The binder covers a long helical face of Sjogrens syndrome scleroderma autoantigen 1, from Candidatus Bathyarchaeota archaeon, where leucines, isoleucines and methionines form a greasy strip bordered by lysines. Beside it lies an exposed β-strand edge. The 70-residue minibinder lays its helices across the strip and pairs its tail with the strand.

Target sequence: MADLLKSGAVMLPESCPVCGSPLFKFKGEVFCAKCEKPVAIIKGPEEETKLKIDQTLSFVEQNLLKKIWEANVAIEGEGDPEKLSYLTKMIHDWLTILEKIRKMKGGR

Starting binder: SSERRLREIIRRLAEVAERIAEEGPSAALQDELQRLAIAYAAHENGISEDEAERRFRGMNGYHYGHRHHQ

Modelled complex:
């Protein structure tokens, strides 16, 4: 706790909803130092909905990036034109969704 | 086929995301987005939807909200 304050973190009046330790804010992020998890302070149902959407999009993004990488590797070893066409169509669809996700996350 | 179902889930995810961008966020659109995201992860990884939901919740941080008593 003292080390966090020395590094410029600000202790907040709110406590972690799980462990009860004080919350800290550093570089715009709110977190529980004991749980080592980010904590969102939600002021109402509208803000809660926006947060849940962002969390859902981040989950999809992580899975998409993994699958795009795997498909690209599979293309290098694939000689069947039908399978290559399928892989290319899937990568295109995934990249389209990824672009939309990044615009939504960046444009909030 | 399994691959066609996966592509359909991905297409529906894109459609819901586009509607959120056009209409703004709503509880109904968030619920649909989350359901599709969990179904996608379950199908892609060959796991149950319960396990995919646990992974989803394990990635997220905690929430602290100001609640009104009713």
């Amino acid at each position: 706790m003292a080390d966090l304050l020395k590094s410029g973190a600000v202790m907040l009046p709110e406590s972690c909803p799980v462990c009860g330790s004080p919350l800290f804010k550093f570089k715009g992020e709110v977190f529980c130092a004991k749980c080592e998890k980010p904590v969102a302070i939600i002021k109402g149902p509208e803000e809660e909905t926006k947060l849940k959407i962002d969390q859902t999009l981040s989950f999809v993004e992580q899975n998409l990036l993994k699958k795009i990488w795997e498909a690209n590797v599979a293309i290098e070893g694939e000689g069947d034109p039908e399978k290559l066409s399928y892989l290319t169509k899937m990568i295109h669809d995934w990249l389209t969704i990824l672009e939309k996700i990044r615009k939504m996350k960046g444009g909030r | 086929s399994s691959e066609r179902r996966l592509r359909e889930i991905i297409r529906r995810l894109a459609e819901v995301a586009e509607r959120i961008a056009e209409e703004g966020p709503s509880a109904a659109l968030q619920d649909e987005l989350q359901r599709l995201a969990i179904a996608y992860a379950a199908h892609e990884n060959g796991i149950s939807e319960d396990e995919a939901e646990r992974r989803f919740r394990g990635m997220n941080g905690y929430h602290y909200g100001h609640r009104h008593h009713q």

Every structure and binding outcome here is computed, with nothing measured at the bench. Each variant is built on the best design so far, the current lead, and compared with it. Mutations are always in the binder.

## Ile20→Arg and Tyr62→Asp

Ile20→Arg with Tyr62→Asp is predicted to weaken binding. In the starting design, Ile20 on the first helix rests against target Ile53 and Met104. Tyr62, in the loop leading into the tail, nestles among target Cys16, Pro17, Val18, Cys35, Lys37 and Val39, while its backbone hydrogen-bonds to target Pro38 and Ala40.

The variant cannot be placed reliably on the target. Both mutations put a charge into largely nonpolar surroundings, so either could be responsible. The starting design remains the lead.

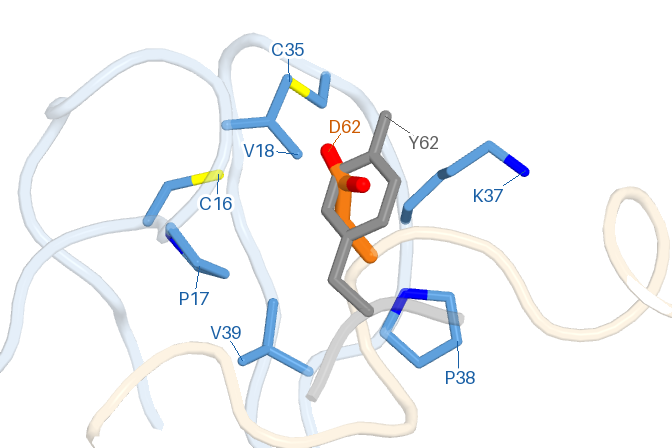
Tyr62→Asp laid onto the earlier pose, with the old side chain gray, the new one orange, and target Cys16, Pro17, Val18, Cys35, Lys37, Pro38 and Val39 blue. Here and below, any dashes link polar atoms that lie close in one sampled model; the text goes by what most predictions agree on, which may be fewer bonds.

## Ala17→Leu

With Ala17→Leu, predicted affinity increases sharply. Alanine at this spot on the first helix only grazes target Met104, whereas leucine settles against both Met104 and Lys100. Binder Arg7 loses its contact with target Met90, but filling an underpacked hydrophobic space probably outweighs that. Leu17 is carried forward.

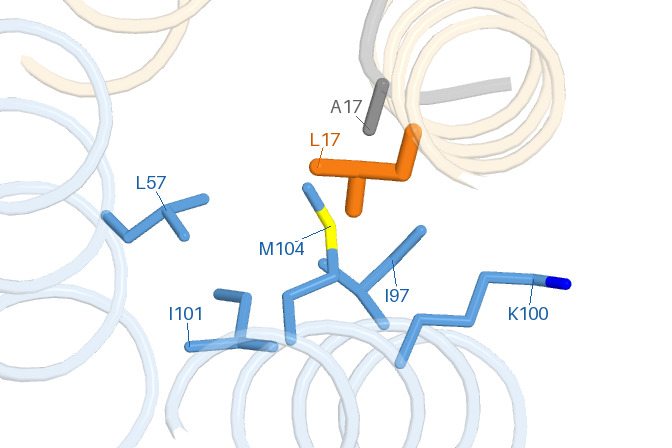
Ala17→Leu among target Leu57, Ile97, Lys100, Ile101 and Met104.

## Leu33→Ala

Leu33→Ala is predicted to weaken binding greatly. Leu33 projects from the second helix onto target Thr56 and Leu57, and the alanine variant has no dependable bound structure. Trimming the side chain to a methyl group likely leaves a hole in the middle of the interface. The leucine stays.

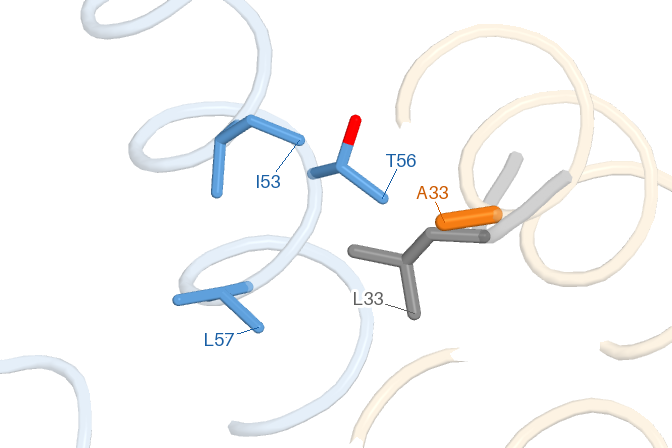
Leu33→Ala beside target Ile53, Thr56 and Leu57.

## Tyr62→Val

Tyr62→Val leaves predicted affinity about the same. In the current lead, Tyr62 no longer holds a consistent contact with the target, and valine merely brushes target Pro38 and Ala40. The snug fit seen at the start seems to be just one arrangement of a mobile tail. The mutation is not kept.

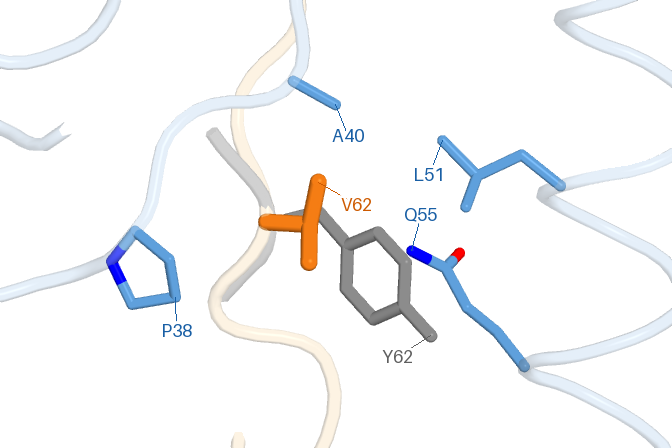
Tyr62→Val near target Pro38, Ala40, Leu51 and Gln55, with the old binder laid onto the new pose.

## Leu17→Phe

Predicted affinity decreases with Leu17→Phe. The ring keeps leucine's contacts with target Lys100 and Met104 and also reaches target Leu57, Ile97 and Ile101. Elsewhere, binder Tyr64 picks up target Pro17, and binder Met59 loses target Gln62.

Touching more residues need not mean fitting better: a rigid, flat ring may suit this space less well than a branched aliphatic chain. Leu17 is retained.

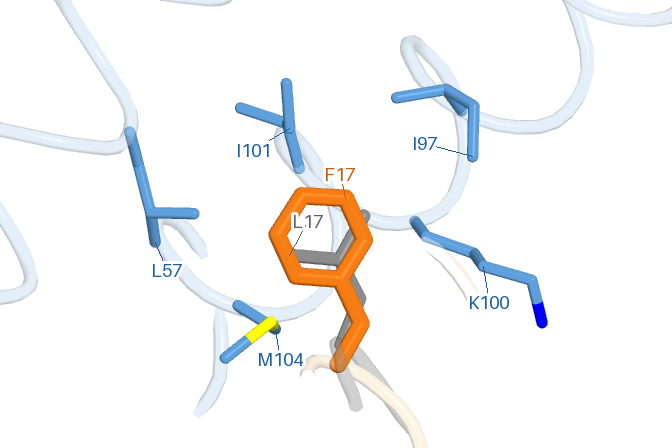
Leu17→Phe among target Leu57, Ile97, Lys100, Ile101 and Met104.

## His66→Val

His66→Val makes little difference to predicted binding. His66, on the tail strand, lies against target Ile41 and Ile42, while valine only skims Ile42. Meanwhile, binder Arg67 gains a salt bridge to target Glu14 and a backbone hydrogen bond to target Ile42, and binder Tyr64 meets target Gln55. These gains may offset the lost packing. The lead is unchanged.

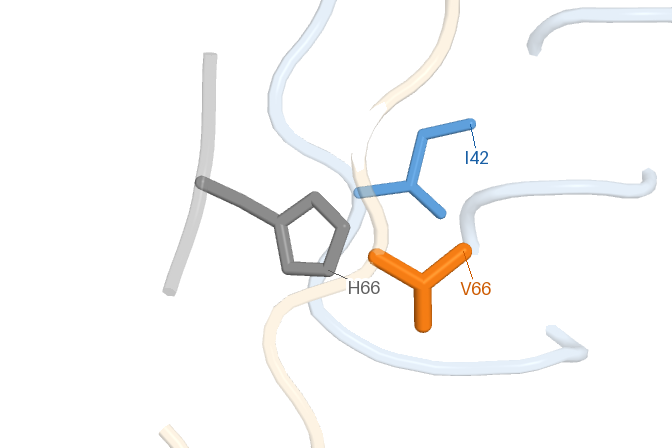
His66→Val next to target Ile42, with the old binder laid onto the new pose.

## Gln30→Ala

Predicted affinity holds roughly steady with Gln30→Ala. On the second helix, either side chain contacts target Lys52 and Ile53, suggesting that glutamine's amide adds little. Neighbouring binder Asp31 gains a salt bridge to target Lys52, without a clear net benefit. Gln30 stays.

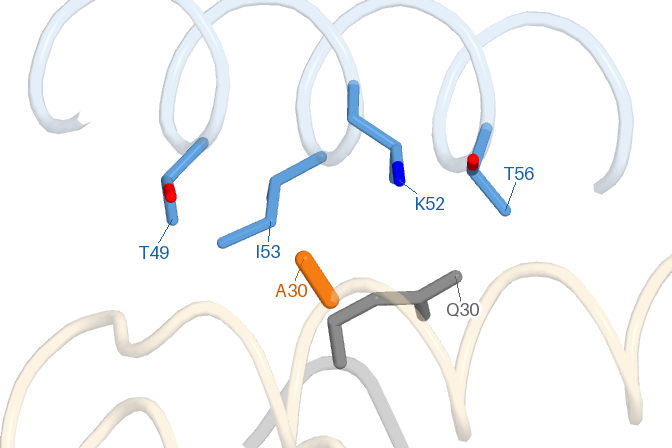
Gln30→Ala with target Thr49, Lys52, Ile53 and Thr56.

## Leu33→Met and Asn45→Met

Combining Leu33→Met with Asn45→Met decreases predicted affinity steeply. In the current lead, Leu33 sits on target Thr56 and Leu57, and Asn45, farther along the second helix, hydrogen-bonds to target Asn63 and Lys66.

The variant's pose is too uncertain to interpret. Methionine has neither leucine's branched shape nor asparagine's hydrogen-bonding amide, so either loss could matter. Both mutations are dropped.

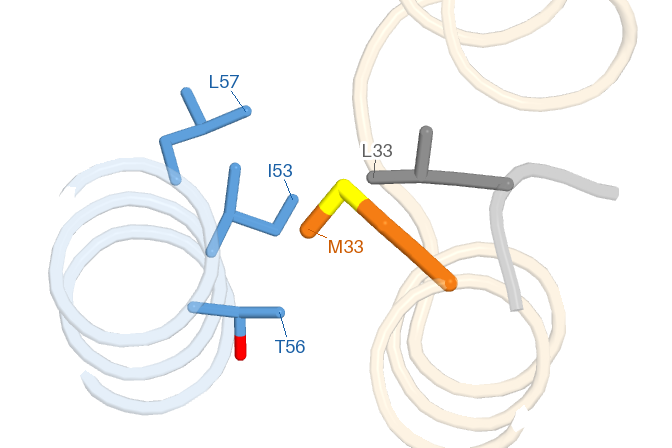
Leu33→Met beside target Ile53, Thr56 and Leu57.

## His66→Phe

His66→Phe has essentially no effect on predicted affinity. Like valine, phenylalanine trades histidine's packing against target Ile41 and Ile42 for a glancing touch on Ile42. The side chain here appears to contribute little, and the lead keeps histidine.

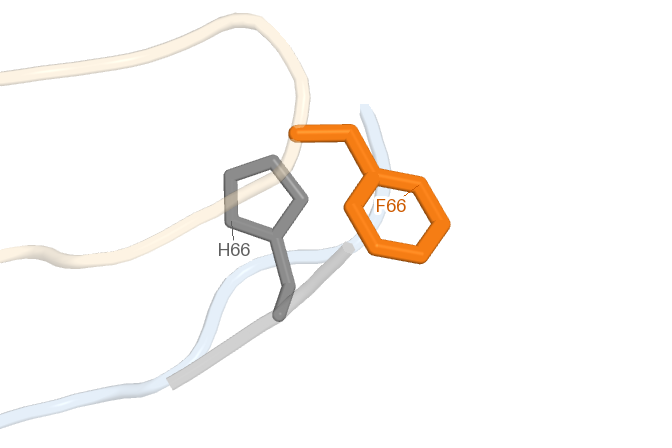
His66→Phe with the old binder laid onto the new pose and no target residue close enough to draw.

## Ile10→Met

Ile10→Met is predicted to strengthen binding. On the first helix, isoleucine contacts target Asp93, Trp94 and Ile97; methionine keeps Trp94 and Ile97 but no longer presses on the charged Asp93. Its flexible chain may fit the tryptophan better, and it generally suits a helix better than β-branched isoleucine, though the contacts alone don't settle the cause. Met10 joins Leu17 in the lead.

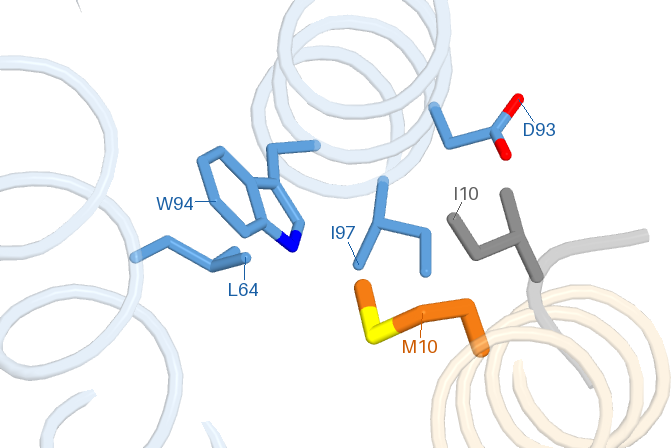
Ile10→Met near target Leu64, Asp93, Trp94 and Ile97.

## Met59→Ser and His63→Asn

Together, Met59→Ser and His63→Asn leave predicted binding much as it was. Met59, in the loop after the third helix, leans on target Ser58 and Phe59, while serine hardly reaches Phe59. On the tail, Asn63 keeps histidine's contact with target Ile42 but loses target Leu51. That packing seems dispensable, but neither mutation is adopted.

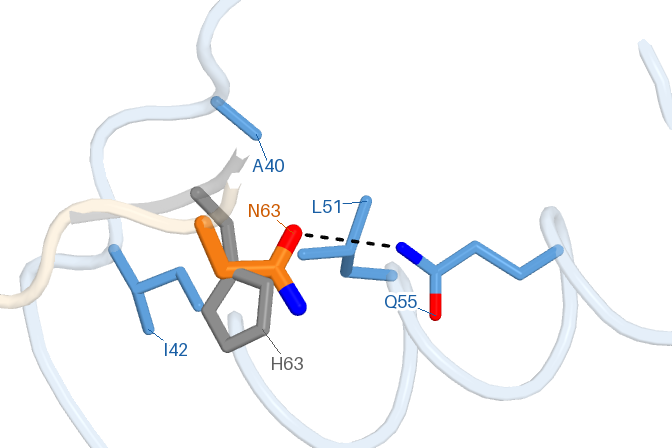
His63→Asn with target Ala40, Ile42, Leu51 and Gln55.

## Leu17→Trp and Ala37→Asn

Leu17→Trp plus Ala37→Asn is predicted to weaken binding severely. In the lead, Leu17 fits against target Lys100 and Met104, and Ala37 on the second helix lightly touches target Thr56, Phe59 and Val60.

No trustworthy pose emerges for the variant. Tryptophan may be too bulky, and asparagine may push a polar group into a tight, mostly nonpolar space. Their effects can't be separated, and neither is kept.

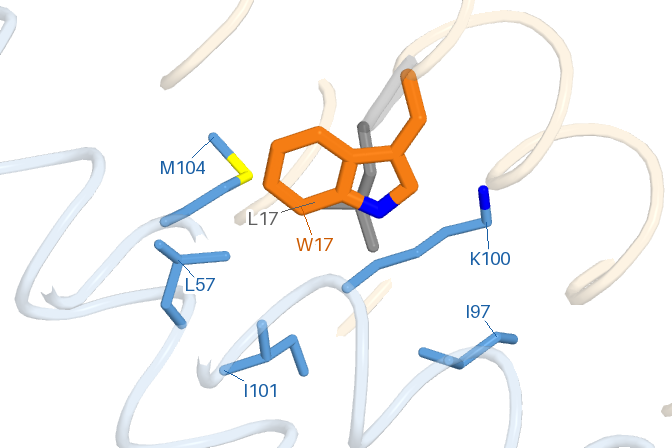
Leu17→Trp laid onto the earlier pose, among target Leu57, Ile97, Lys100, Ile101 and Met104.

## Leu17→Tyr

Leu17→Tyr brings a large decrease in predicted affinity. Tyrosine contacts target Lys100 and Met104 just as leucine does. Binder Met10 now touches target Asp93, and binder Glu44 forms a salt bridge with target Lys67.

These contacts don't explain so large a loss. Taken with phenylalanine, the result suggests that rings fit poorly here, and partly burying a hydroxyl could add to the cost. Leucine stays.

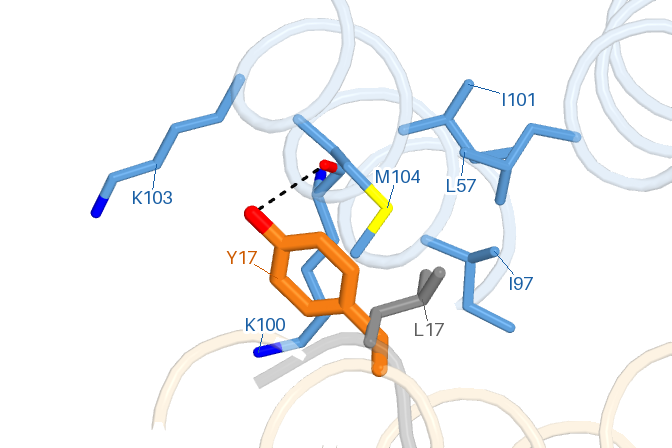
Leu17→Tyr among target Leu57, Ile97, Lys100, Ile101, Lys103 and Met104.

## Leu6→Arg and Glu18→Asp

Predicted affinity increases with Leu6→Arg and Glu18→Asp, both on the first helix. Arg6 preserves leucine's packing against target Met90 and adds a salt bridge to target Asp93, while Asp18 maintains glutamate's salt bridge to target Lys100. Binder Glu3 also gains a hydrogen bond to target Tyr86, and binder Glu44 and Tyr64 reach target Trp94 and Leu51, respectively.

Arginine's hydrocarbon stem and charged tip suit a greasy patch beside an acid, but neither mutation is tested alone. Both are carried forward.

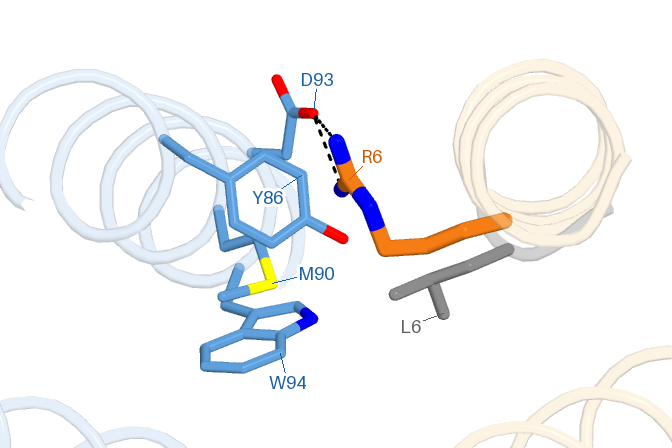
Leu6→Arg near target Tyr86, Met90, Asp93 and Trp94.

## Met59→Ser and Arg67→Lys

Met59→Ser with Arg67→Lys is about neutral for predicted binding. Serine gives up methionine's packing against target Ser58, Phe59 and Gln62, leaving faint contact with Phe59. On the tail, Arg67 only grazes target Ile41, Ile42 and Lys43, and lysine finds no lasting partner.

Binder Tyr62 gains target Val18 and Lys37 as binder Tyr64 loses target Leu51, again suggesting an adaptable tail. The lead stands.

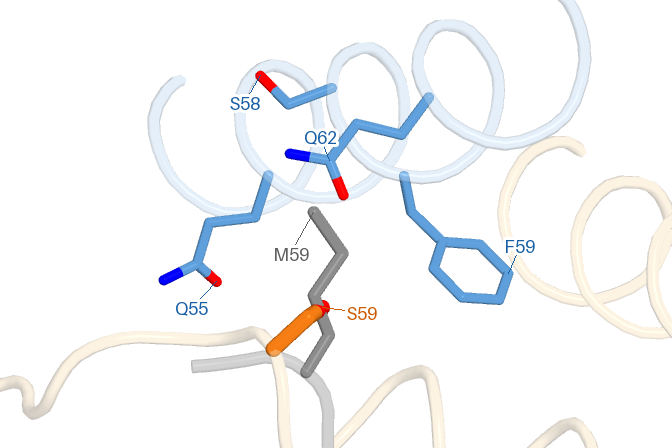
Met59→Ser beside target Gln55, Ser58, Phe59 and Gln62.

## Gln30→Ala revisited

On the current lead, Gln30→Ala again leaves predicted affinity about level. Alanine retains the contacts with target Lys52 and Ile53, and binder Asp31 again pairs with that lysine.

Farther away, binder Phe56 gains target Gln55, binder Tyr62 gains target Cys16, and binder Arg7 no longer sits near the like charge of target Lys89. Against that, binder Glu44 and Tyr64 lose target Trp94 and Leu51. The changes may cancel, and Gln30 is kept.

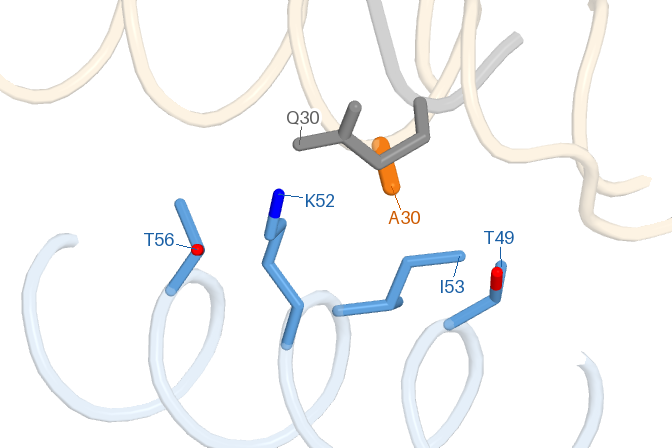
Gln30→Ala alongside target Thr49, Lys52, Ile53 and Thr56.

## What this target wants

The best design overall carries Leu6→Arg, Ile10→Met, Ala17→Leu and Glu18→Asp. It has a confidently modelled interface and is predicted to bind far more strongly than the start.

Final binder: SSERRRREIMRRLAEVLDRIAEEGPSAALQDELQRLAIAYAAHENGISEDEAERRFRGMNGYHYGHRHHQ

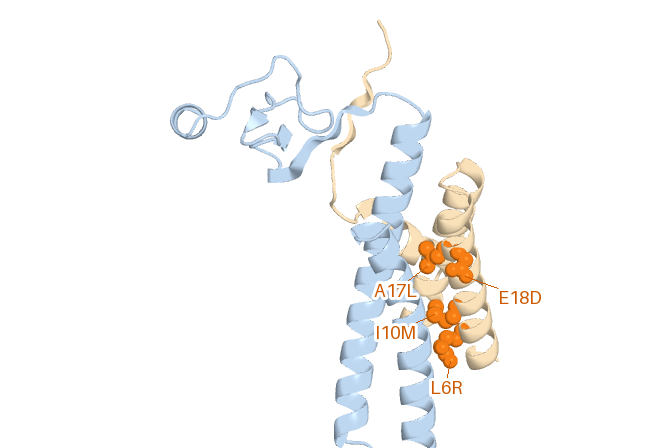
The whole final complex, with the target pale blue, the binder pale orange and the side chains that differ from the start as orange spheres.

The predictions favor medium-sized aliphatic side chains on the target's helical face. The clearest cases are binder Leu17, against target Lys100 and Met104, and binder Leu33, against target Thr56 and Leu57. Methionine is preferred to isoleucine at position 10, although its packing on target Trp94 and Ile97 is not a clear feature of the final model.

Around that core, the favored design offers complementary polar groups: Arg6 for target Asp93, an acid at position 18 for target Lys100, and Asn45 for target Asn63 and Lys66. These positions were changed only in paired mutations, so their individual worth is less certain.

The tail appears to rely on backbone pairing with target Pro38, Ala40 and Ile42. Binder Tyr62 and Tyr64 make those hydrogen bonds at the start, and His63 and Gly65 make them at the end. Positions 30, 59, 62, 63, 66 and 67 each accept a substitution with little predicted effect.

The predictions argue against alanine or an aromatic ring at position 17, and against shrinking Leu33. More tentatively, they also disfavor putting charged or polar groups where binder Ile20 and Ala37 face the target's hydrophobic strip.